The binder covers a mixed surface on BTG from Parelaphostrongylus tenuis, where nonpolar side chains on helices and strands lie beside loops with exposed backbone and a few acidic residues. The binder is a nanobody (VHH) of 125 residues, numbered sequentially along the chain rather than by an antibody scheme. All structures and effects on binding described here are computed, not measured in a laboratory.

Target sequence: MYTELKELVNFLALYLLGIVPRRPASLFICQLANHLVHRFRGCQWDINNPKKDEQRRIVRLKVSGFTDQLITLAATEIGLSAEEILECLPDNIFLYINPGEVYYRAGEGSPPVPIWTGKAGVDPDLT

Starting design: EVQLVESGGGLVQPGGSLRLSCAASGVDSDNSLTGWFRQAPGKGREFVATHIYRKYRVRTNYADSVKGRFTISRDNAGNSVYLQMNSLRAEDTAVYYCLFANLYLSPSHPRGFYWGQGTQVTVSS

Here is the predicted structure of the unmutated complex.
């Protein structure tokens, strides 16, 4: 779980280059990852069936004007402008986080675009 | 299909000026983040300047070390990005990289992030 979430937030951090100073950007991605870990602990994290509970883990970014509230919450908690962060982030993507894979779709029904594939991180509740 | 080609680097004396160009092809110029980064020998890539364009809204940001000396701009068509570098110093010596990111992703533009190959800038007496 932690490995997959690290790869997700590092993907978002690429878009923050040059708008957010390195130190506040690092605090933002850590805060966002912590919120997502907390949300995903209620999901079935099955290394042998990675797609299980996938629908409960989808993070929406500016899809029909909707952005996952954990993104704006993480920004405001560290004193950053959520509007300024959202302006540099990509529009119209669905982010998927499963054991051993992180990917996005650029619009509903689009082909998946890999962010990361690798060894599945363990469920922290089972260790 | 996205290609970024930097040009305009070279050797210049301290206090001199250079203008870097980045020609972009295969890009969506209406919703983009463009920028310049630099890498000195033995160091990581360092932010220099960024330009966000969202349907005619423009935002620019500069590293503190280049504020007031460097200016980022783009042409009206959005196919070229420029870095005007004035009052150059020895510490500005680096390979300069152009960055492009699509900010609206779609099936026709599913990839969001691209780097150029780099152009050398050397500031020396």
């Amino acid at each position: 779980m932690y490995t997959e979430l690290k790869e997700l937030v590092n993907f978002l951090a690429l878009y923050l280059l040059g708008i957010v100073p390195r130190r506040p950007a690092s605090l933002f991605i850590c805060q966002l990852a912590n919120h997502l870990v907390h949300r995903f602990r209620g999901c079935q994290w099955d290394i042998n069936n990675p797609k299980k509970d996938e629908q409960r883990r989808i993070v929406r970014l500016k899809v029909s004007g909707f952005t996952d509230q954990l993104i704006t919450l993480a920004a405001t908690e560290i004193g950053l402008s959520a509007e300024e962060i959202l302006e540099c982030l990509p529009d119209n993507i669905f982010l998927y986080i499963n054991p051993g894979e992180v990917y996005y779709r650029a619009g509903e029904g689009s082909p998946p675009v890999p962010i990361w594939t690798g060894k599945a991180g363990v469920d922290p509740d089972l260790t | 299909e996205v290609q970024l080609v930097e040009s305009g680097g070279g050797l210049v004396q301290p206090g001199g000026s250079l203008r870097l160009s980045c020609a972009a092809s295969g890009v969506d110029s209406d919703n983009s983040l463009t920028g310049w980064f630099r890498q000195a020998p033995g160091k990581g890539r360092e932010f220099v300047a960024t330009h966000i364009y969202r349907k005619y809204r423009v935002r620019t940001n500069y590293a503190d070390s280049v504020k007031g000396r460097f200016t980022i701009s783009r042409d009206n068509a959005g196919n070229s990005v420029y870095l005007q570098m004035n009052s150059l110093r020895a510490e500005d010596t680096a390979v300069y990289y152009c960055l492009f990111a699509n900010l609206y992703l779609s099936p026709s533009h599913p990839r969001g992030f691209y780097w150029g190959q780099g152009t050398q800038v050397t500031v020396s007496s």

At the start, the binder's CDR3 lies across target Leu14, Tyr15 and the stretch from Pro90 to Ile93, and reaches the strand carrying target Tyr104 and Ala106. CDR2 and the framework cover target Leu17 to Ile19, and CDR2 also meets target Glu84, Glu87 and Asp91. Substitutions always refer to the binder.

## Variant 1: I52L+S106T

Relative to the starting design, I52L+S106T makes the predicted interaction stronger. In CDR2, Leu52 keeps the isoleucine's contact with target Ile19 and trades target Cys88 for Glu87. Thr106 in CDR3, like the serine, only grazes target Ala106. New contacts of binder Leu33 with target Ile19 and binder Pro107 with target Ser110 suggest a closer overall fit. Both substitutions are carried forward.

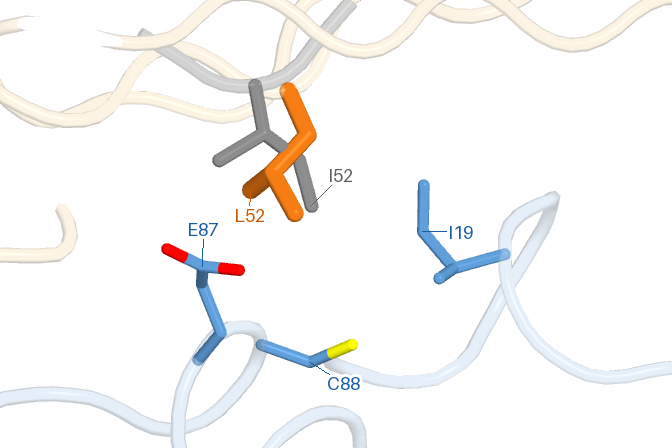
I52L beside target Ile19, Glu87 and Cys88, with the old side chain gray, the new one orange and target residues blue. The close-ups each come from a single predicted structure, whose polar contacts are dashed; the discussion ignores those that don't recur across predictions.

## Variant 2: D30S+L105P+S108E+G112A

This variant's predicted engagement with the target remains about steady. Binder positions 30 and 108 make no lasting contact before or after. In CDR3, Pro105 loses the leucine's contact with target Tyr104, while Ala112 settles against target Phe11, Tyr15 and Tyr104, adding hydrogen bonds through its backbone. Loss and gain may cancel. The set is not retained.

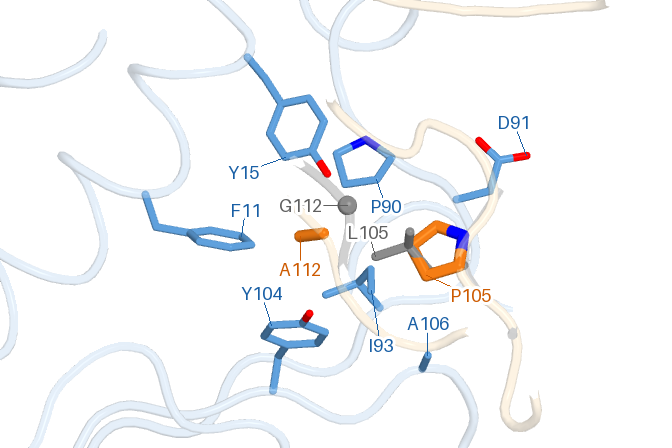
L105P and G112A with target Phe11, Tyr15, Pro90, Ile93 and Tyr104.

## Variant 3: A101M

With A101M, the binder is predicted to bind much less strongly. In CDR3, Ala101 rests on target Tyr15, and methionine extends to Leu14 as well. The contacts do not explain the decline, and the substitution is discarded.

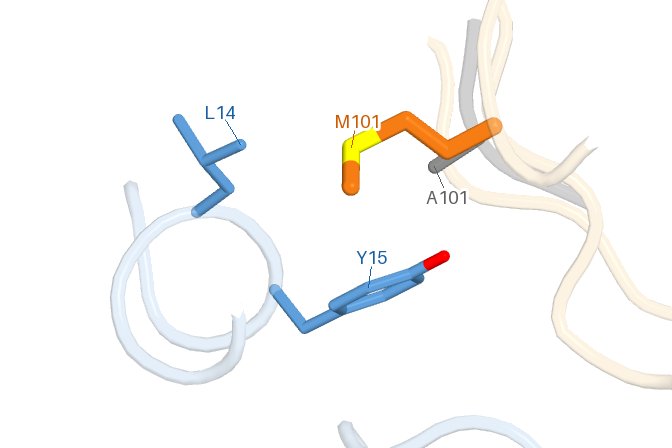
A101M beside target Leu14 and Tyr15.

## Variant 4: L33I+K55N+A101M+G112A

Against the best design so far, this variant wins on predicted affinity. Met101 again reaches target Leu14, and Ala112 fits against target Phe11, Tyr15 and Tyr104, which the glycine scarcely touched. In CDR1, Ile33 gives up the leucine's contact with target Ile19, and CDR2 position 55 still makes no stable contact. Since A101M alone fared badly, its effect appears to depend on the accompanying changes. All four are carried forward.

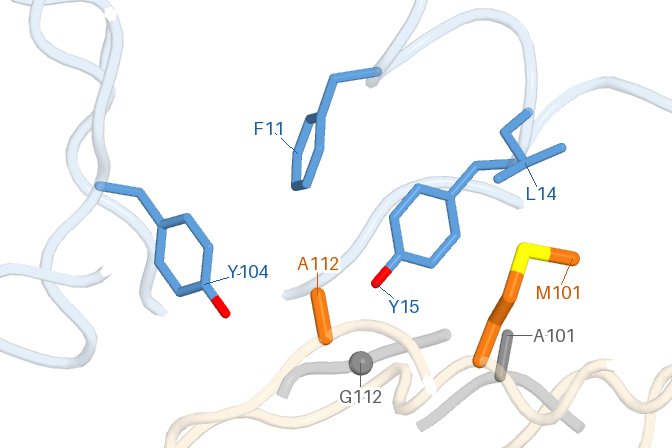
G112A and A101M with target Phe11, Leu14, Tyr15 and Tyr104.

## Variant 5: R54M

Relative to the best design so far, R54M makes the predicted interaction far weaker. Arg54 in CDR2, although close to the positive target Lys62, forms a salt bridge with target Asp91 and hydrogen bonds to the backbone of Glu87 and Leu89. Methionine can supply neither interaction, which probably explains why no reliable binding position emerges. Arg54 stays.

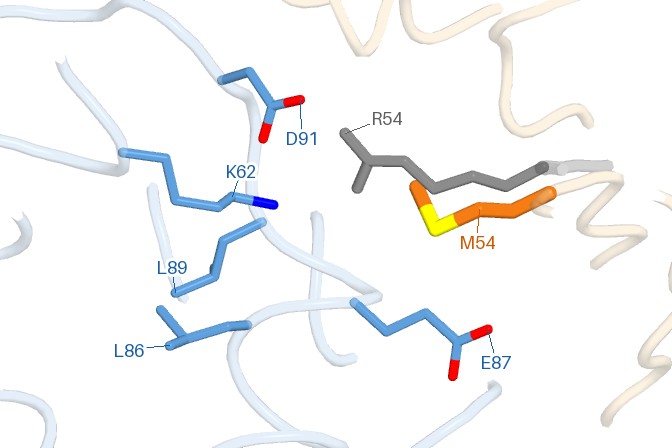
R54M, laid onto the earlier design's pose, with target Lys62, Glu87, Leu89 and Asp91.

## Variant 6: A112V+F113W

The A112V+F113W variant's engagement likely fades in the model. Both larger CDR3 side chains keep their predecessors' partners: target Phe11, Tyr15 and Tyr104 for Val112, and target Phe11, Leu14 and Tyr15 for Trp113. Val112 even adds a hydrogen bond. Crowding is possible, but the contacts show no clear cause. The pair is dropped.

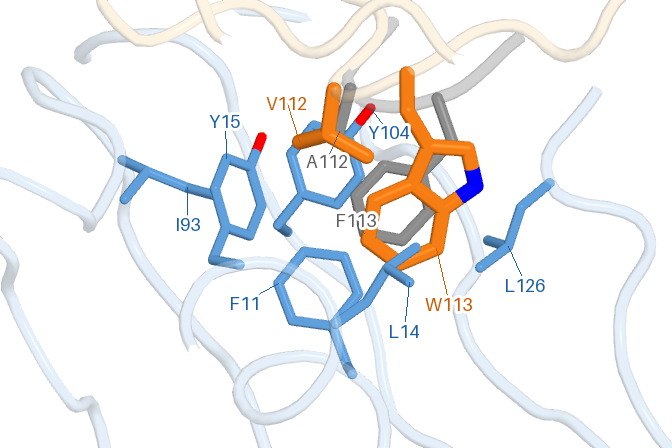
A112V and F113W with target Phe11, Leu14, Tyr15 and Tyr104.

## Variant 7: L52E

Carrying L52E, the binder is expected to bind far less strongly. Leu52 lies against target Ile19, whereas the glutamate variant cannot be placed with confidence. A negative charge probably suits neither that nonpolar side chain nor the nearby target Glu87. Leu52 stays.

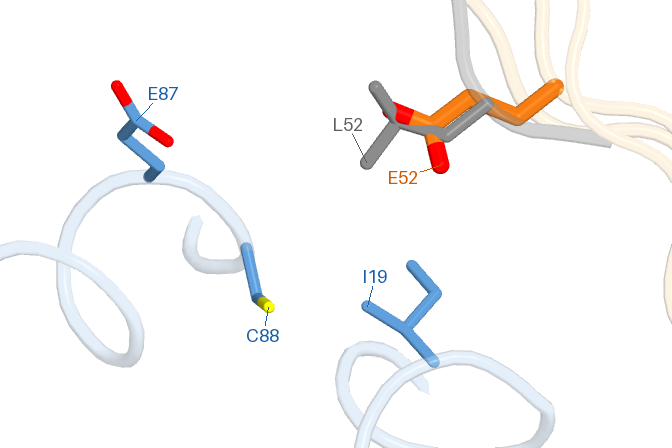
L52E beside target Ile19, Glu87 and Cys88.

## Variant 8: R57V+L99P+M101T+P107L

This variant loses heavily on predicted affinity against the best design so far. Pro99 and Thr101 in CDR3 both give up contact with target Leu14, and proline may also distort the base of the loop. Val57 in CDR2 loses a marginal contact with target Glu87, while Leu107 gains a firmer one with target Ser110. Uncovering Leu14 is a plausible cause, though not an isolated one. None is kept.

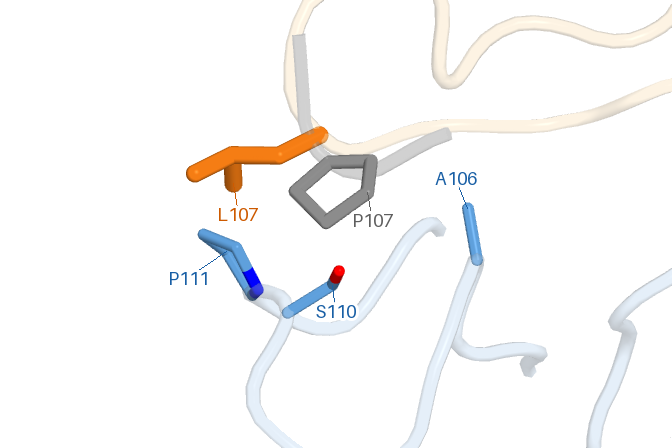
P107L beside target Ala106, Ser110 and Pro111.

## Variant 9: R54Y+L105M

R54Y+L105M makes the modelled interaction much weaker than in the best design so far, and leaves the binding position uncertain. Tyrosine cannot replace the salt bridge from Arg54 to target Asp91. Leu105 had rested on target Pro90, Ile93, Tyr104 and Ala106. Losing the arginine was already very costly in variant 5, so the methionine's effect is unknown. Neither is kept.

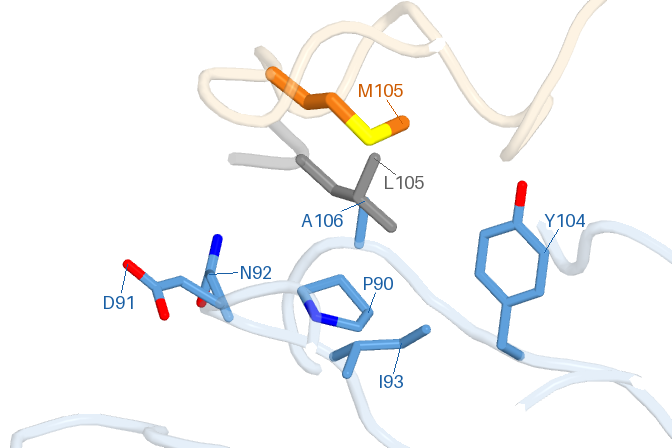
L105M, laid onto the earlier design's pose, with target Pro90, Ile93, Tyr104 and Ala106.

## Variant 10: T50N+M101Y+N102W+Y104H

This variant's computed engagement falls sharply. In CDR2, Asn50 exchanges the threonine's packing on target Gly18 for a hydrogen bond to the Leu17 backbone. In CDR3, Tyr101 adds a bond to the target Leu14 backbone, Trp102 keeps its backbone bond to target Tyr15, and His104 remains against target Asp91. These contacts do not account for the loss, though two new bulky rings may strain the loop. The set is discarded.

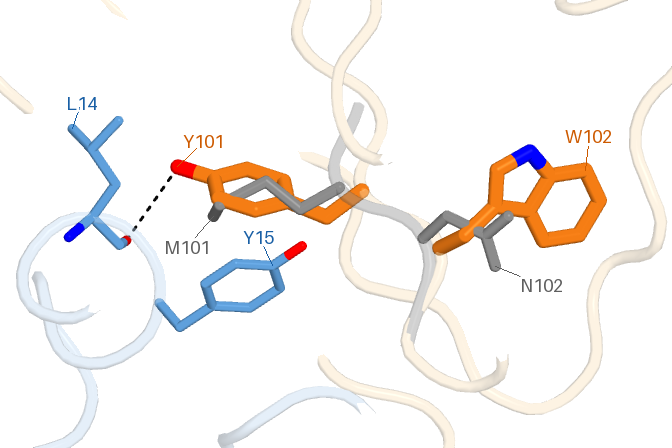
M101Y and N102W beside target Leu14 and Tyr15.

## Variant 11: R111G

With R111G, the binder is predicted to bind about as strongly as before. Arginine and glycine at this CDR3 position both merely brush target Tyr104, so the side chain seems to contribute little. The best design so far is unchanged.

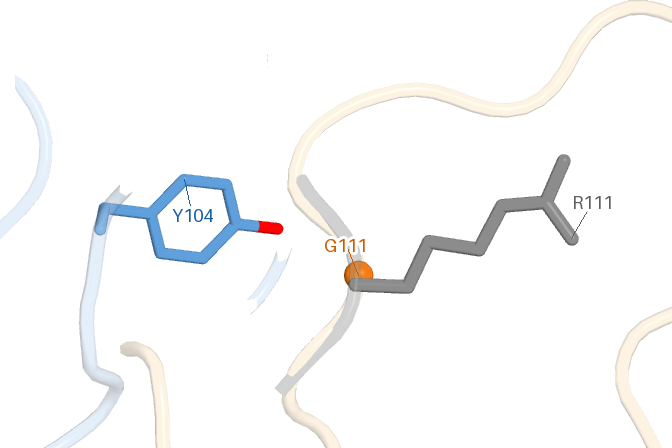
R111G beside target Tyr104.

## Variant 12: T50R+R57N

Against the best design so far, T50R+R57N loses on predicted affinity. Arg50 keeps the contact with target Gly18, reaches Ile19 and bonds to the backbone of Tyr15 and Leu17, while Asn57 no longer grazes target Glu87. However, binder Arg59 loses its salt bridge to Glu87, and binder Phe113 leaves Tyr15. The new bonds may come at the expense of established contacts. The pair is dropped.

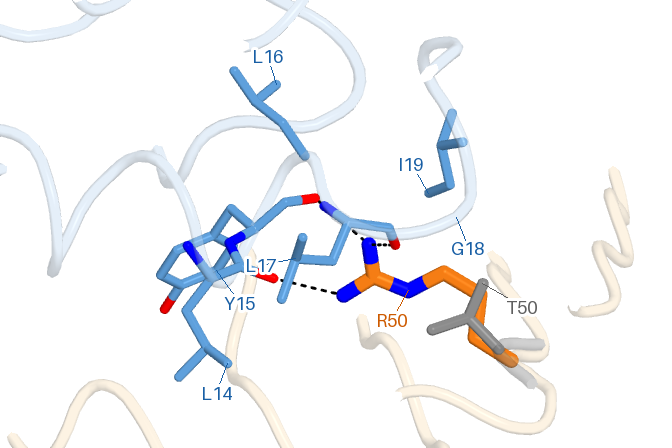
T50R with target Tyr15, Leu17, Gly18 and Ile19.

## Variant 13: L99W+L103F+Y104D+F113Y

Relative to the best design so far, these CDR3 substitutions make the predicted interaction far weaker. Trp99 shifts from target Leu14 to Leu17, and Tyr113 loses target Tyr15. Phe103 gains target Cys88 but lacks the leucine's backbone hydrogen bond with target Asp91. Asp104 places a negative charge beside that same aspartate, so repulsion probably adds to the lost contacts. None is retained.

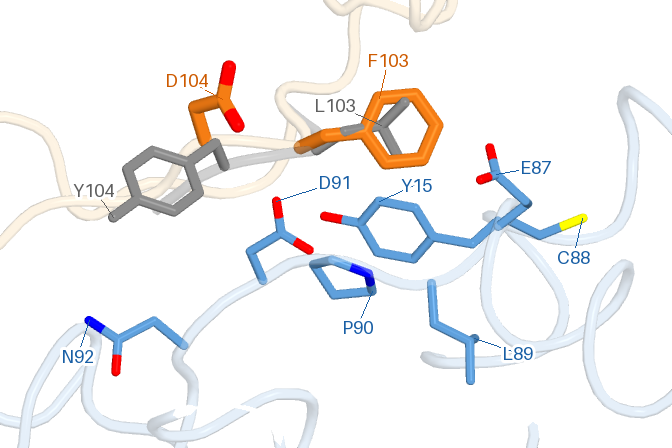
L103F and Y104D with target Tyr15, Cys88, Leu89 and Asp91.

## Variant 14: T50V+R57K+L103R+P110M

This variant's modelled engagement drops steeply. Val50 still covers target Gly18, Lys57 has no stable partner, and Met110 in CDR3 adds contacts with target Pro111 and Val113. Arg103 bonds to the target Glu87 backbone, but abandons the leucine's packing on target Leu89 and approaches the positive target Lys62. Binder Arg54 also loses its bond to Leu89, suggesting that a second arginine disturbs this site. The set is discarded.

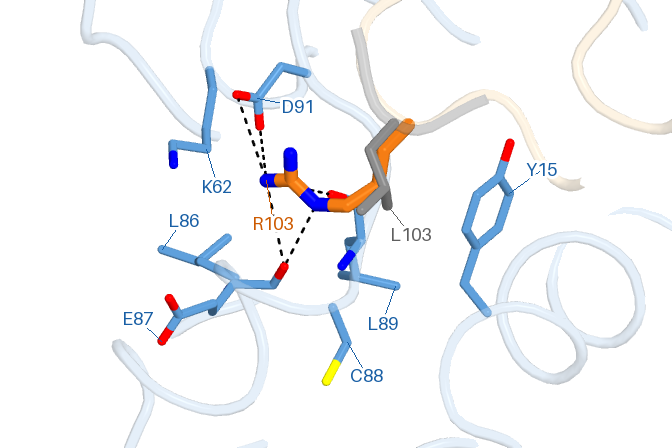
L103R with target Tyr15, Lys62, Glu87, Leu89 and Asp91.

## Variant 15: Y104R

With Y104R, the binder is expected to bind more strongly. Binder Tyr104 lay against target Asp91, whereas the arginine holds no persistent contact. Elsewhere, binder Ile33 gains target Tyr15, Gly18 and Cys88, while framework Phe47 and Asn61 leave Gly18. Attraction to Asp91 may help, although the contacts here do not establish it. The substitution is carried forward.

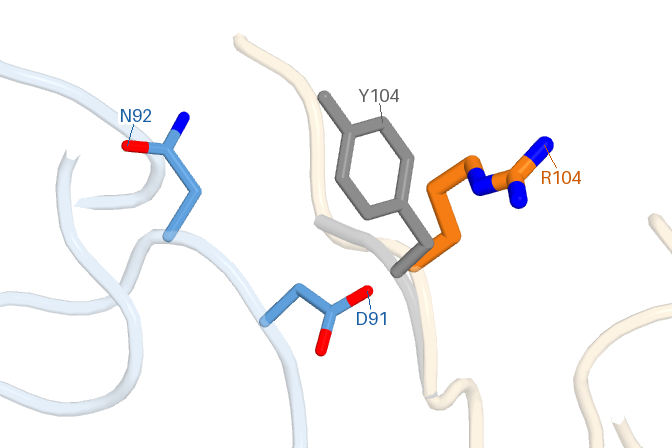
Y104R beside target Asp91 and Asn92.

## Variant 16: M101A

Against the best design so far, M101A loses on predicted affinity. Alanine keeps target Tyr15 but no longer reaches Leu14, which also loses its contact with binder Phe37. The longer side chain evidently suits this background, in contrast to variant 3. Met101 stays.

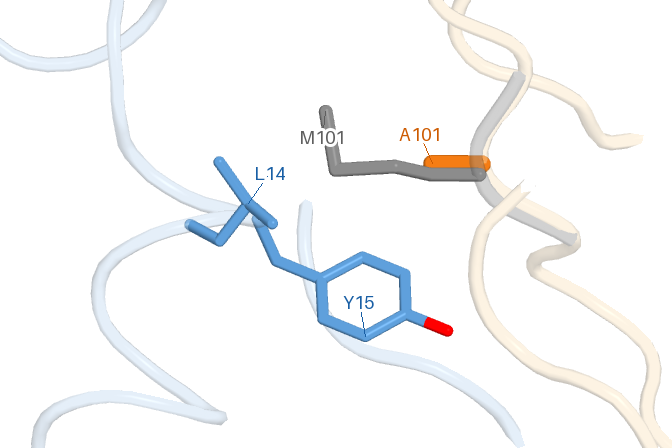
M101A beside target Leu14 and Tyr15.

## Variant 17: M101K+P107M

Relative to the best design so far, M101K+P107M makes the predicted interaction stronger. Lys101 preserves the methionine's packing on target Leu14 and Tyr15 and adds hydrogen bonds to the backbone of Leu14, Tyr15 and Leu17. Its amino group plausibly caps the carbonyls at the end of this helix. Met107, like the proline, only skims the region around target Ser110. The contacts point toward the lysine, but it is not tested alone. Both are carried forward.

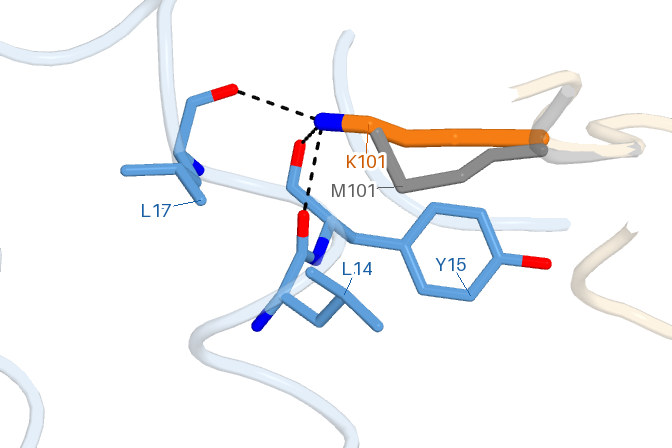
M101K with target Leu14, Tyr15 and Leu17.

## The resulting design

Variant 17 is the best design overall, with a confidently modelled interface and far stronger predicted binding than the start. It carries L33I, I52L, K55N, A101K, Y104R, S106T, P107M and G112A. In this complex, binder Arg104 does form a salt bridge with target Asp91.

Final design: EVQLVESGGGLVQPGGSLRLSCAASGVDSDNSITGWFRQAPGKGREFVATHLYRNYRVRTNYADSVKGRFTISRDNAGNSVYLQMNSLRAEDTAVYYCLFKNLRLTMSHPRAFYWGQGTQVTVSS

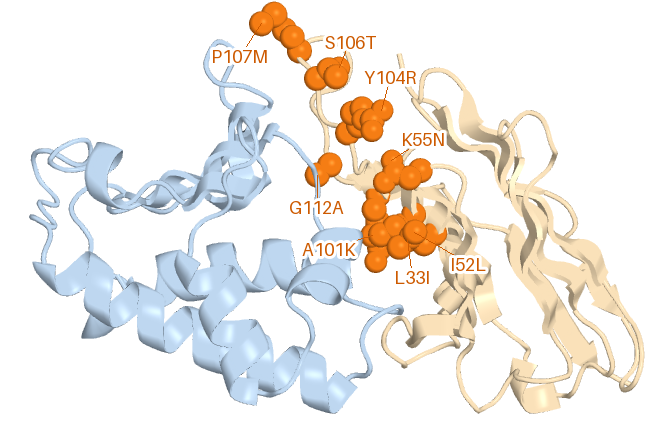
The final complex, with the target pale blue, the binder pale orange and side chains that differ from the start as orange spheres.

## What the target wants from a binder

Around target Phe11, Leu14 and Tyr15, the predictions favor nonpolar cover from binder Leu99, Ala112 and Phe113. At binder position 101 they favor a long, flexible side chain, provided the surrounding residues suit it, with lysine able to bond to the target backbone as well. Leucines at binder positions 52, 103 and 105 cover target Ile19, Leu89 and the patch around Pro90 and Ile93, respectively.

Along target Glu87 and Asp91, the predictions favor arginines at binder positions 54, 59 and 104, with the clearest evidence for Arg54. They argue against replacing that residue or placing glutamate at 52. Less firmly, because several substitutions came together, they also disfavor aspartate at 104, arginine at 50 or 103, proline at 99 and extra bulk at 112 and 113. Additional contacts alone do not ensure stronger predicted binding.